Side-chain edits in a nanobody against a bacterial methylated-DNA--protein-cysteine methyltransferase

The nanobody covers a surface made mostly of loops on a bacterial methylated-DNA--protein-cysteine methyltransferase, a DNA repair enzyme. The binding effects described here are all predictions from computed structures, and nothing has been measured.

Target sequence: MPLPAILHTVAIPTPAGEFQAHFSADGLVRLDFPKRRNDSSLAGPSSLPAPFRTWAEATKAALEDALADRRSAEPAALPPLDLSGATPFRRRVWAELRRIPRGMTQSYGEIAEALGKRRAARAVGGACGANPVPVLIPCHRVLAANGRLGGFSGGLEWKRRLLAIEGVLLT

Starting nanobody: QLQLVESGGGLVQAGGSLRLSCTASGSTVSMGWFRQGPGKEREFVAYINLRYGFTYYADSVKGRFTISRDNAKNTLYLQMNSLKSEDTAVYYCAAIVSYFNPDLVWGKGTRVTVSS

Modelled complex:
């Protein structure tokens, strides 16, 4: 499957650091966590033409919402996502992840079961690891057996942080 | 400094019931119960996400234990029914205090002994 062409990469400042957002003609393709060494030569959202400026602003608002101490379990509004480079199976997994409310968790096996593929927990784990838009597609809400962290593309420190913001008590 | 004080432990016959309490000295984000049996590592029992109301149980206690909270009293409860000898442990209350610090604050524990 061809990957979407990236037309703009933009720095998204947040209280938790500077994310990088990558946009195609159709939407947000990839979101990168802040790097330890912050070498930002990227332009901010205000320098982008439409529609990319609007999408970058929506990305910033959604990230700030996800990182804030919020009382609602309602999902935040997202910019358009361009997931066209992914397999149908991965897109189904990511759609299922978006249904997990803030503050709730599920296991890899529970996701597999929801997809009608009871024996596919390892493949679900692979799809979670391949999530191009972490935080906004909440793969951090999927845990290994008995509530163990499992893996995370942004590293376990980020997974623990996101879960703590959501009040998830880790085992 | 947040303090967690457990109570309600004791000796109980198999098949019996016991209710544990944990009073917190201040605000918490989530609260839960862990236990440590003889010669075993500490293990998760149950927790409640206080903001969103979700509850979670270890498989070994589902259907027998119920976690609840009295917000007015800042007190967490664990109702333990149909107790088994393998439930014998020191039970610890734990809490997340801040959304920005995932580290748990622990109580001193309360002993539960289930006799056969």

The target surface has three main parts: a charged loop from A68 to A73, a loop from P101 to T105, and a helix end at A164 to E166 that runs into the C-terminal tail, G167 to T171. Numbering is sequential along each chain and follows no antibody scheme. Each candidate is made from and compared with the template, the best design so far, which changes only where stated.

1. V29S replaces a binder valine that only grazes target G167. Predicted binding is essentially unchanged, and the template keeps valine. The serine brushes target A164 and G167, while binder Y99 gains hydrogen bonds to the backbone of target L67 and A68 without evident benefit. Position 29 seems too peripheral for this swap to matter.

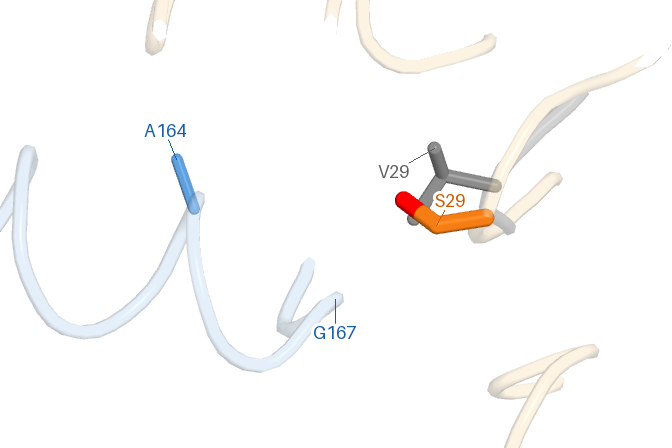
V29S near target A164 and G167, with the old side chain gray, the new one orange and target residues blue, as in all close-ups. Each close-up shows one of several predicted models, with close polar atoms joined by dashes; some don't hold up in repeat predictions, and the text doesn't count them.

2. F54H puts histidine in place of a phenylalanine resting on target G103 and M104. The edit is expected to reduce affinity. The histidine cannot be placed reliably, but a smaller, more polar ring plausibly suits this patch less well.

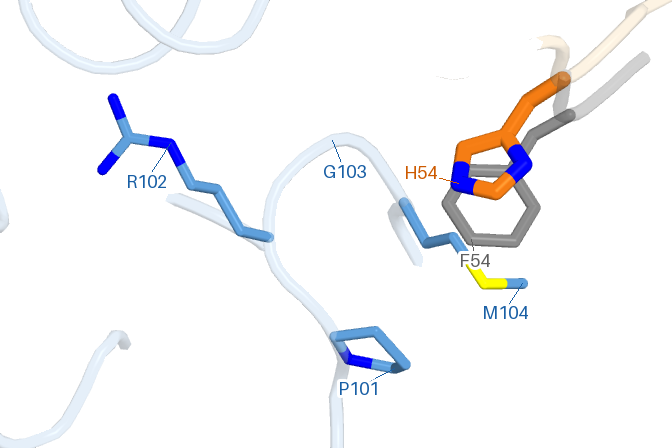
F54H beside target P101 to M104.

3. N49R changes an asparagine that hydrogen-bonds to the backbone of target G103, E166 and G167. This candidate is predicted to bind far more weakly. Its geometry is uncertain, though arginine is probably too long for a spot where a short amide bridges two target segments.

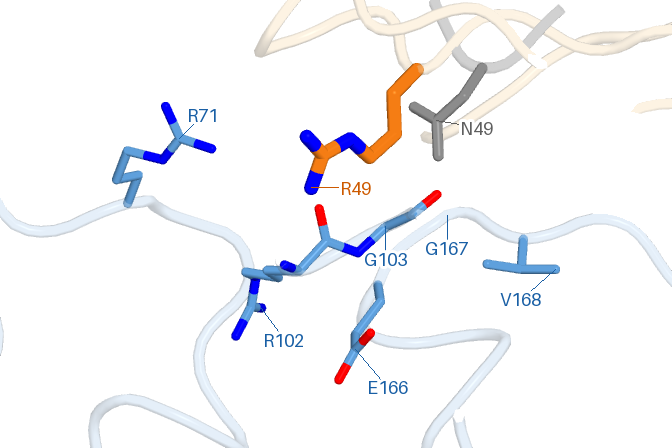
N49R with target R71, R102, G103 and E166 to V168.

4. N49Y gives the same bridging position, which also lies against target G167, an aromatic ring. The edit is predicted to destabilize the complex greatly. No dependable arrangement emerges, and tyrosine's distant hydroxyl seems unlikely to reproduce the amide's backbone bonds.

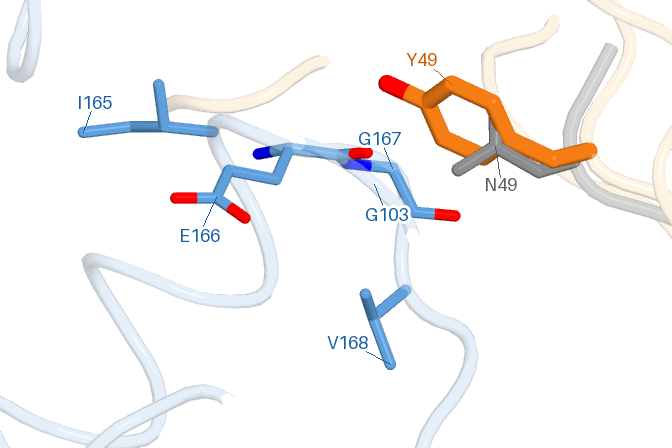
N49Y overlaid on the template's pose, near target G103 and I165 to V168.

5. A94S adds a hydroxyl to a binder alanine at the fringe of target L169. The edit is computed to be neutral and is not kept. Serine makes the same marginal contact, apparently finding no partner on the target.

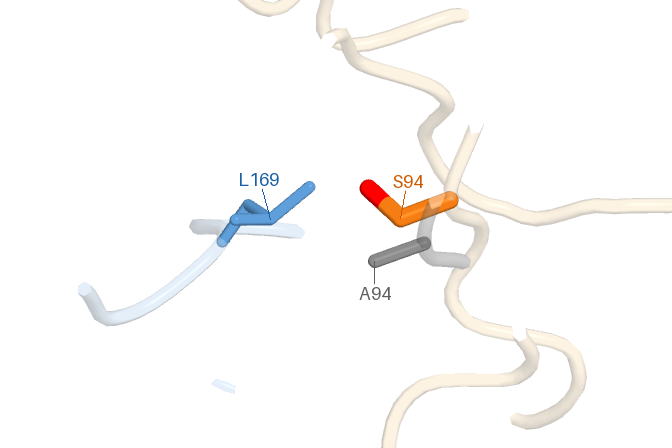
A94S next to target L169.

6. N49E exchanges the amide bonded to target G103, E166 and G167 for a longer, acidic side chain. It is predicted to impair binding severely. The new contacts are unresolved, but a carboxylate cannot donate hydrogen bonds and may be repelled by backbone carbonyls.

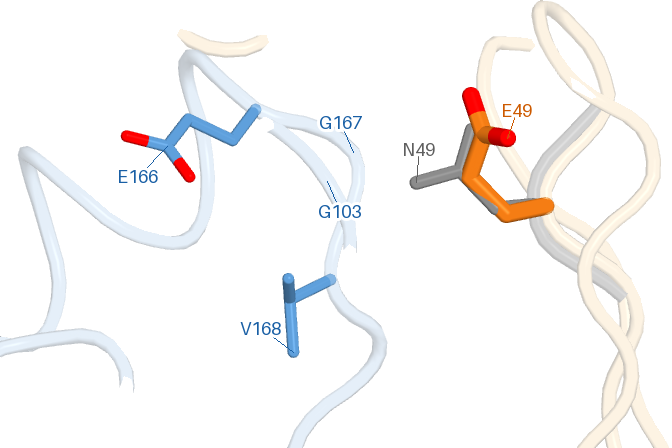
N49E overlaid on the template's pose, near target G103 and E166 to V168.

7. Y47Q replaces a tyrosine lying against V168 and L169 of the target's tail. The edit is expected to enhance affinity, and this candidate becomes the template. Glutamine still touches L169 and now hydrogen-bonds to its backbone, while binder L104 and W106 gain contacts farther along the tail. An amide probably suits the exposed backbone here better than a ring does.

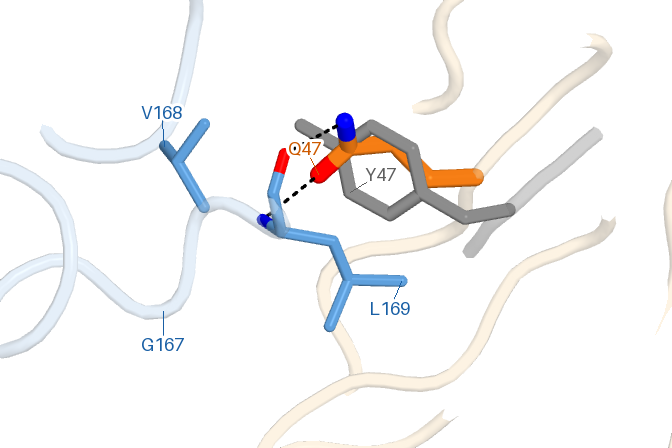
Y47Q against target G167, V168 and L169.

8. N49F removes the asparagine that, in this template, bonds to the backbone of target G103 and E166 and touches G167. The edit is computed to be highly unfavorable. Again the placement is uncertain. With basic, acidic and aromatic replacements all faring badly, the site appears to need a small, neutral, polar group.

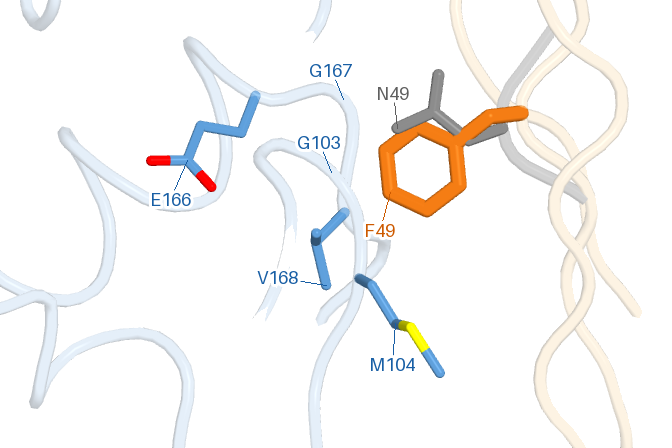
N49F overlaid on the template's pose, near target G103, M104 and E166 to V168.

9. R51E reverses the charge of an arginine that forms a salt bridge with target D69, bonds to the R70 backbone and lies against the similarly charged R71. The candidate is predicted to bind much more weakly. Glutamate touches only target R70, and binder N49 and Y52 each lose a backbone hydrogen bond. Turning attraction to D69 into repulsion is a likely cause.

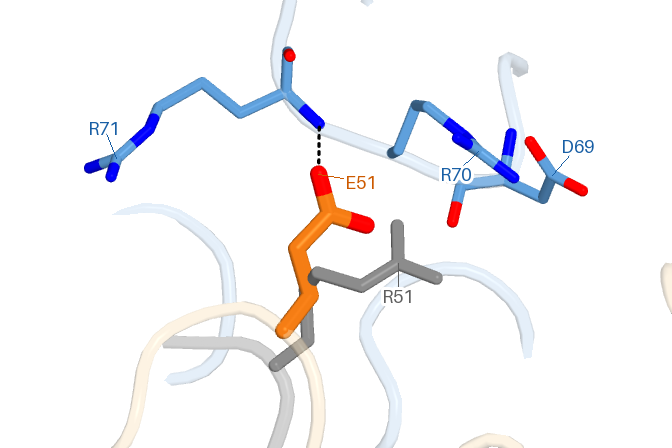
R51E facing target D69, R70 and R71.

10. Y99V shrinks a tyrosine that sits on target D69 and I165. The edit is predicted to improve binding and joins the template. Valine keeps both contacts, and its backbone hydrogen-bonds to that of I165. That bond comes and goes among the designs, so the safer inference is that a compact side chain fits more easily against the helix end.

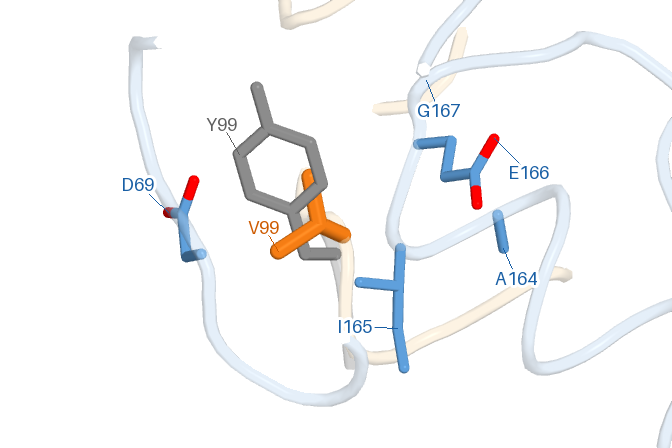
Y99V near target D69 and A164 to G167.

11. Y52I replaces a tyrosine that spans target R71, S72, A73, R102, G103 and E166, hydrogen-bonding to R102 and the R70 backbone. The edit is expected to reduce affinity. Isoleucine retains only the G103 contact, presumably because it lacks the reach and the hydroxyl to link the two loops.

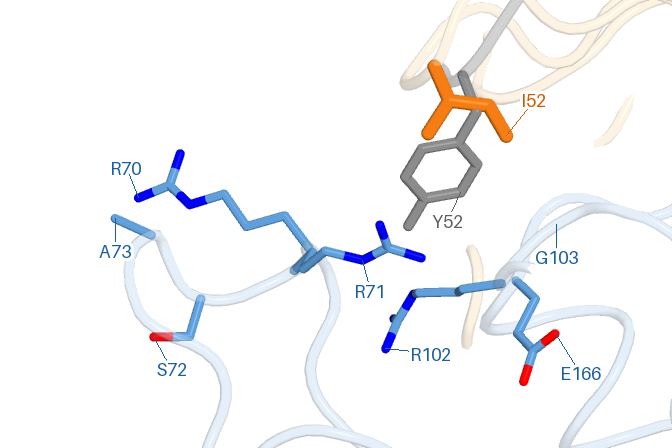
Y52I among target R70 to A73, R102, G103 and E166.

12. Y56R changes a tyrosine that now only skims target G103, T105 and V168. This candidate is predicted to bind more tightly and becomes the template. Arginine hydrogen-bonds to the backbone of target L169, and binder Q47 adds a bond to that of G167. A firmer hold on the tail's backbone may outweigh the contacts lost by binder N49 and L104.

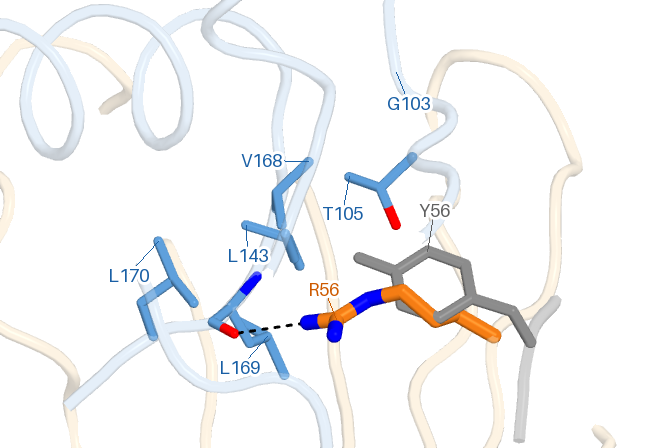
Y56R with target G103, T105, L143 and V168 to L170.

13. Q47F puts a ring in place of the glutamine that bonds to the backbone of target G167 and L169. The edit is predicted to destabilize the complex. Phenylalanine touches target V168 and L169 but makes neither bond, and binder R56 leaves the tail for target T105 and E110. As with tyrosine here, nonpolar contact seems a poor substitute for backbone bonds.

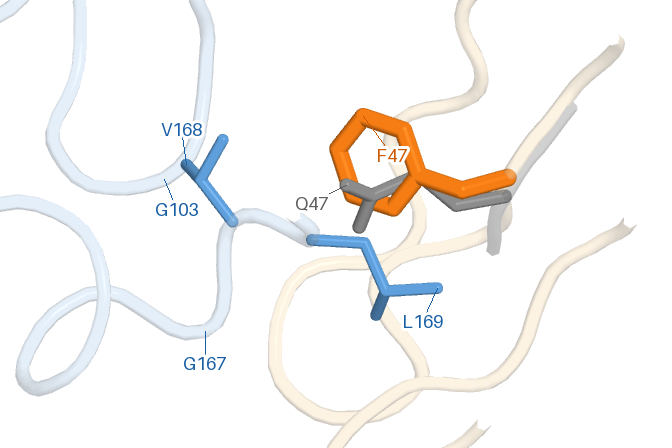
Q47F beside target G103 and G167 to L169.

14. V99F enlarges the valine in contact with target D69 and I165. The edit is computed to be unfavorable. Phenylalanine keeps both contacts and also reaches target G167, so the contacts do not explain the result. Since tyrosine also trails valine, aromatic bulk may be awkward here.

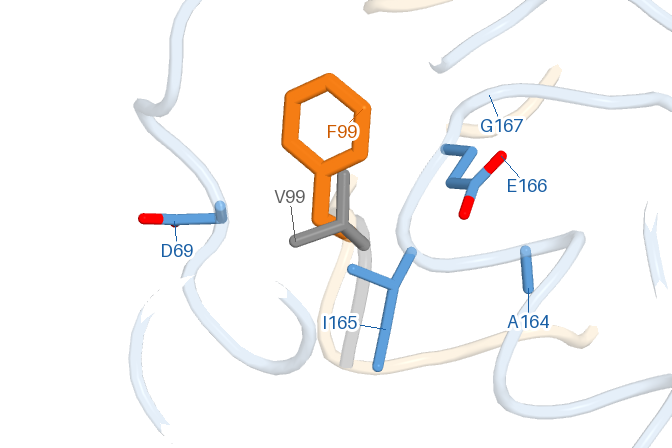
V99F near target D69 and A164 to G167.

15. Y52W offers a larger ring in place of the tyrosine bonded to target R102 and the R70 backbone. It is predicted to impair binding. Tryptophan covers much the same surface and bonds to the target R71 backbone, but loses both original bonds and the E166 contact. Tyrosine's shape and hydroxyl position probably matter more than ring area.

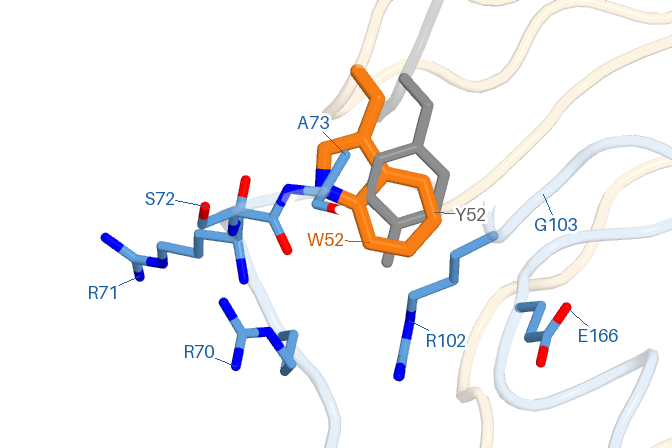
Y52W among target R70 to A73, R102, G103 and E166.

16. R51L removes the charge from the arginine that pairs with target D69 and rests on R71. The edit is expected to reduce affinity. Leucine still touches R71 but cannot form the salt bridge. The milder penalty than with glutamate fits a preference for positive charge near D69, despite the neighbouring target arginine.

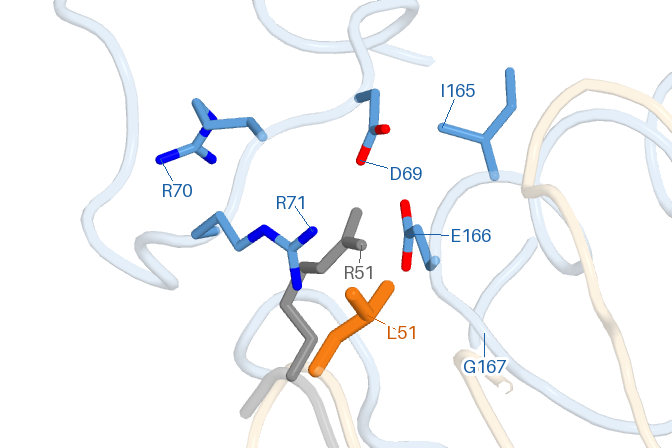
R51L with target D69 to R71 and I165 to G167.

17. Y52S trades the tyrosine linking target R70 and R102 for a short side chain that also bears a hydroxyl. The candidate is predicted to bind far more weakly. Serine makes no lasting contact with the target, and binder R51 loses touch with target R71. The hydroxyl seems useful only with a ring to fill the gap and carry it to its partners.

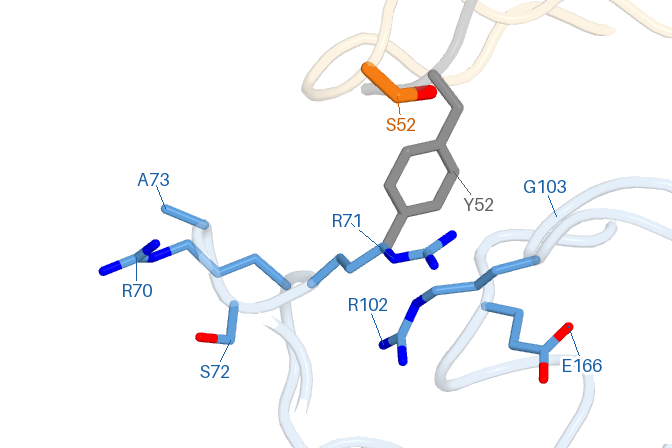
Y52S among target R70 to A73, R102, G103 and E166.

The best design overall is candidate 12, which carries Y47Q/Y56R/Y99V and is predicted to bind far more tightly than the starting nanobody.

Final sequence: QLQLVESGGGLVQAGGSLRLSCTASGSTVSMGWFRQGPGKEREFVAQINLRYGFTRYADSVKGRFTISRDNAKNTLYLQMNSLKSEDTAVYYCAAIVSVFNPDLVWGKGTRVTVSS

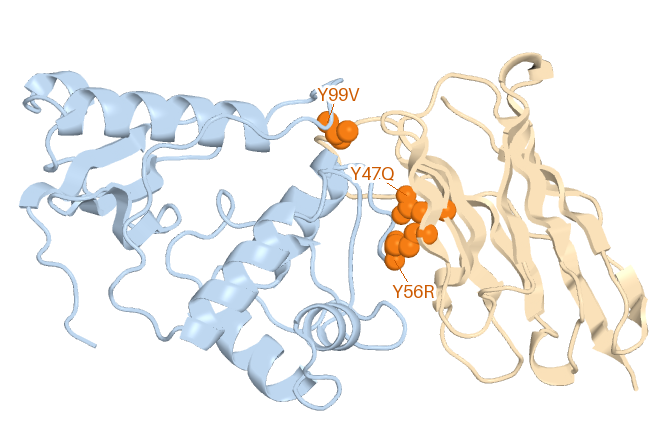
The final complex, with the target pale blue, the binder pale orange and the side chains from Y47Q/Y56R/Y99V as orange spheres.

The predictions favor a binder that hydrogen-bonds to this target's exposed backbone. Along the tail, that means glutamine at binder position 47, bonding to target G167 and L169, and arginine at 56, also reaching L169. Binder F34, I96 and W106 supply nonpolar contact with the tail, though no candidate tests them. At the helix end, the predictions favor a short asparagine at 49 for the target E166 backbone and a compact valine at 99 against target I165.

Across the loops, the preferred binder residues are arginine at 51 to pair with target D69, tyrosine at 52 to link target R70 and R102, and phenylalanine at 54 to cover target G103 and M104. The largest predicted penalties come from bigger side chains at 49, a negative charge at 51 and a very short side chain at 52. Aromatic rings at 47 or 99, leucine at 51, isoleucine or tryptophan at 52 and histidine at 54 are also computed to be unfavorable.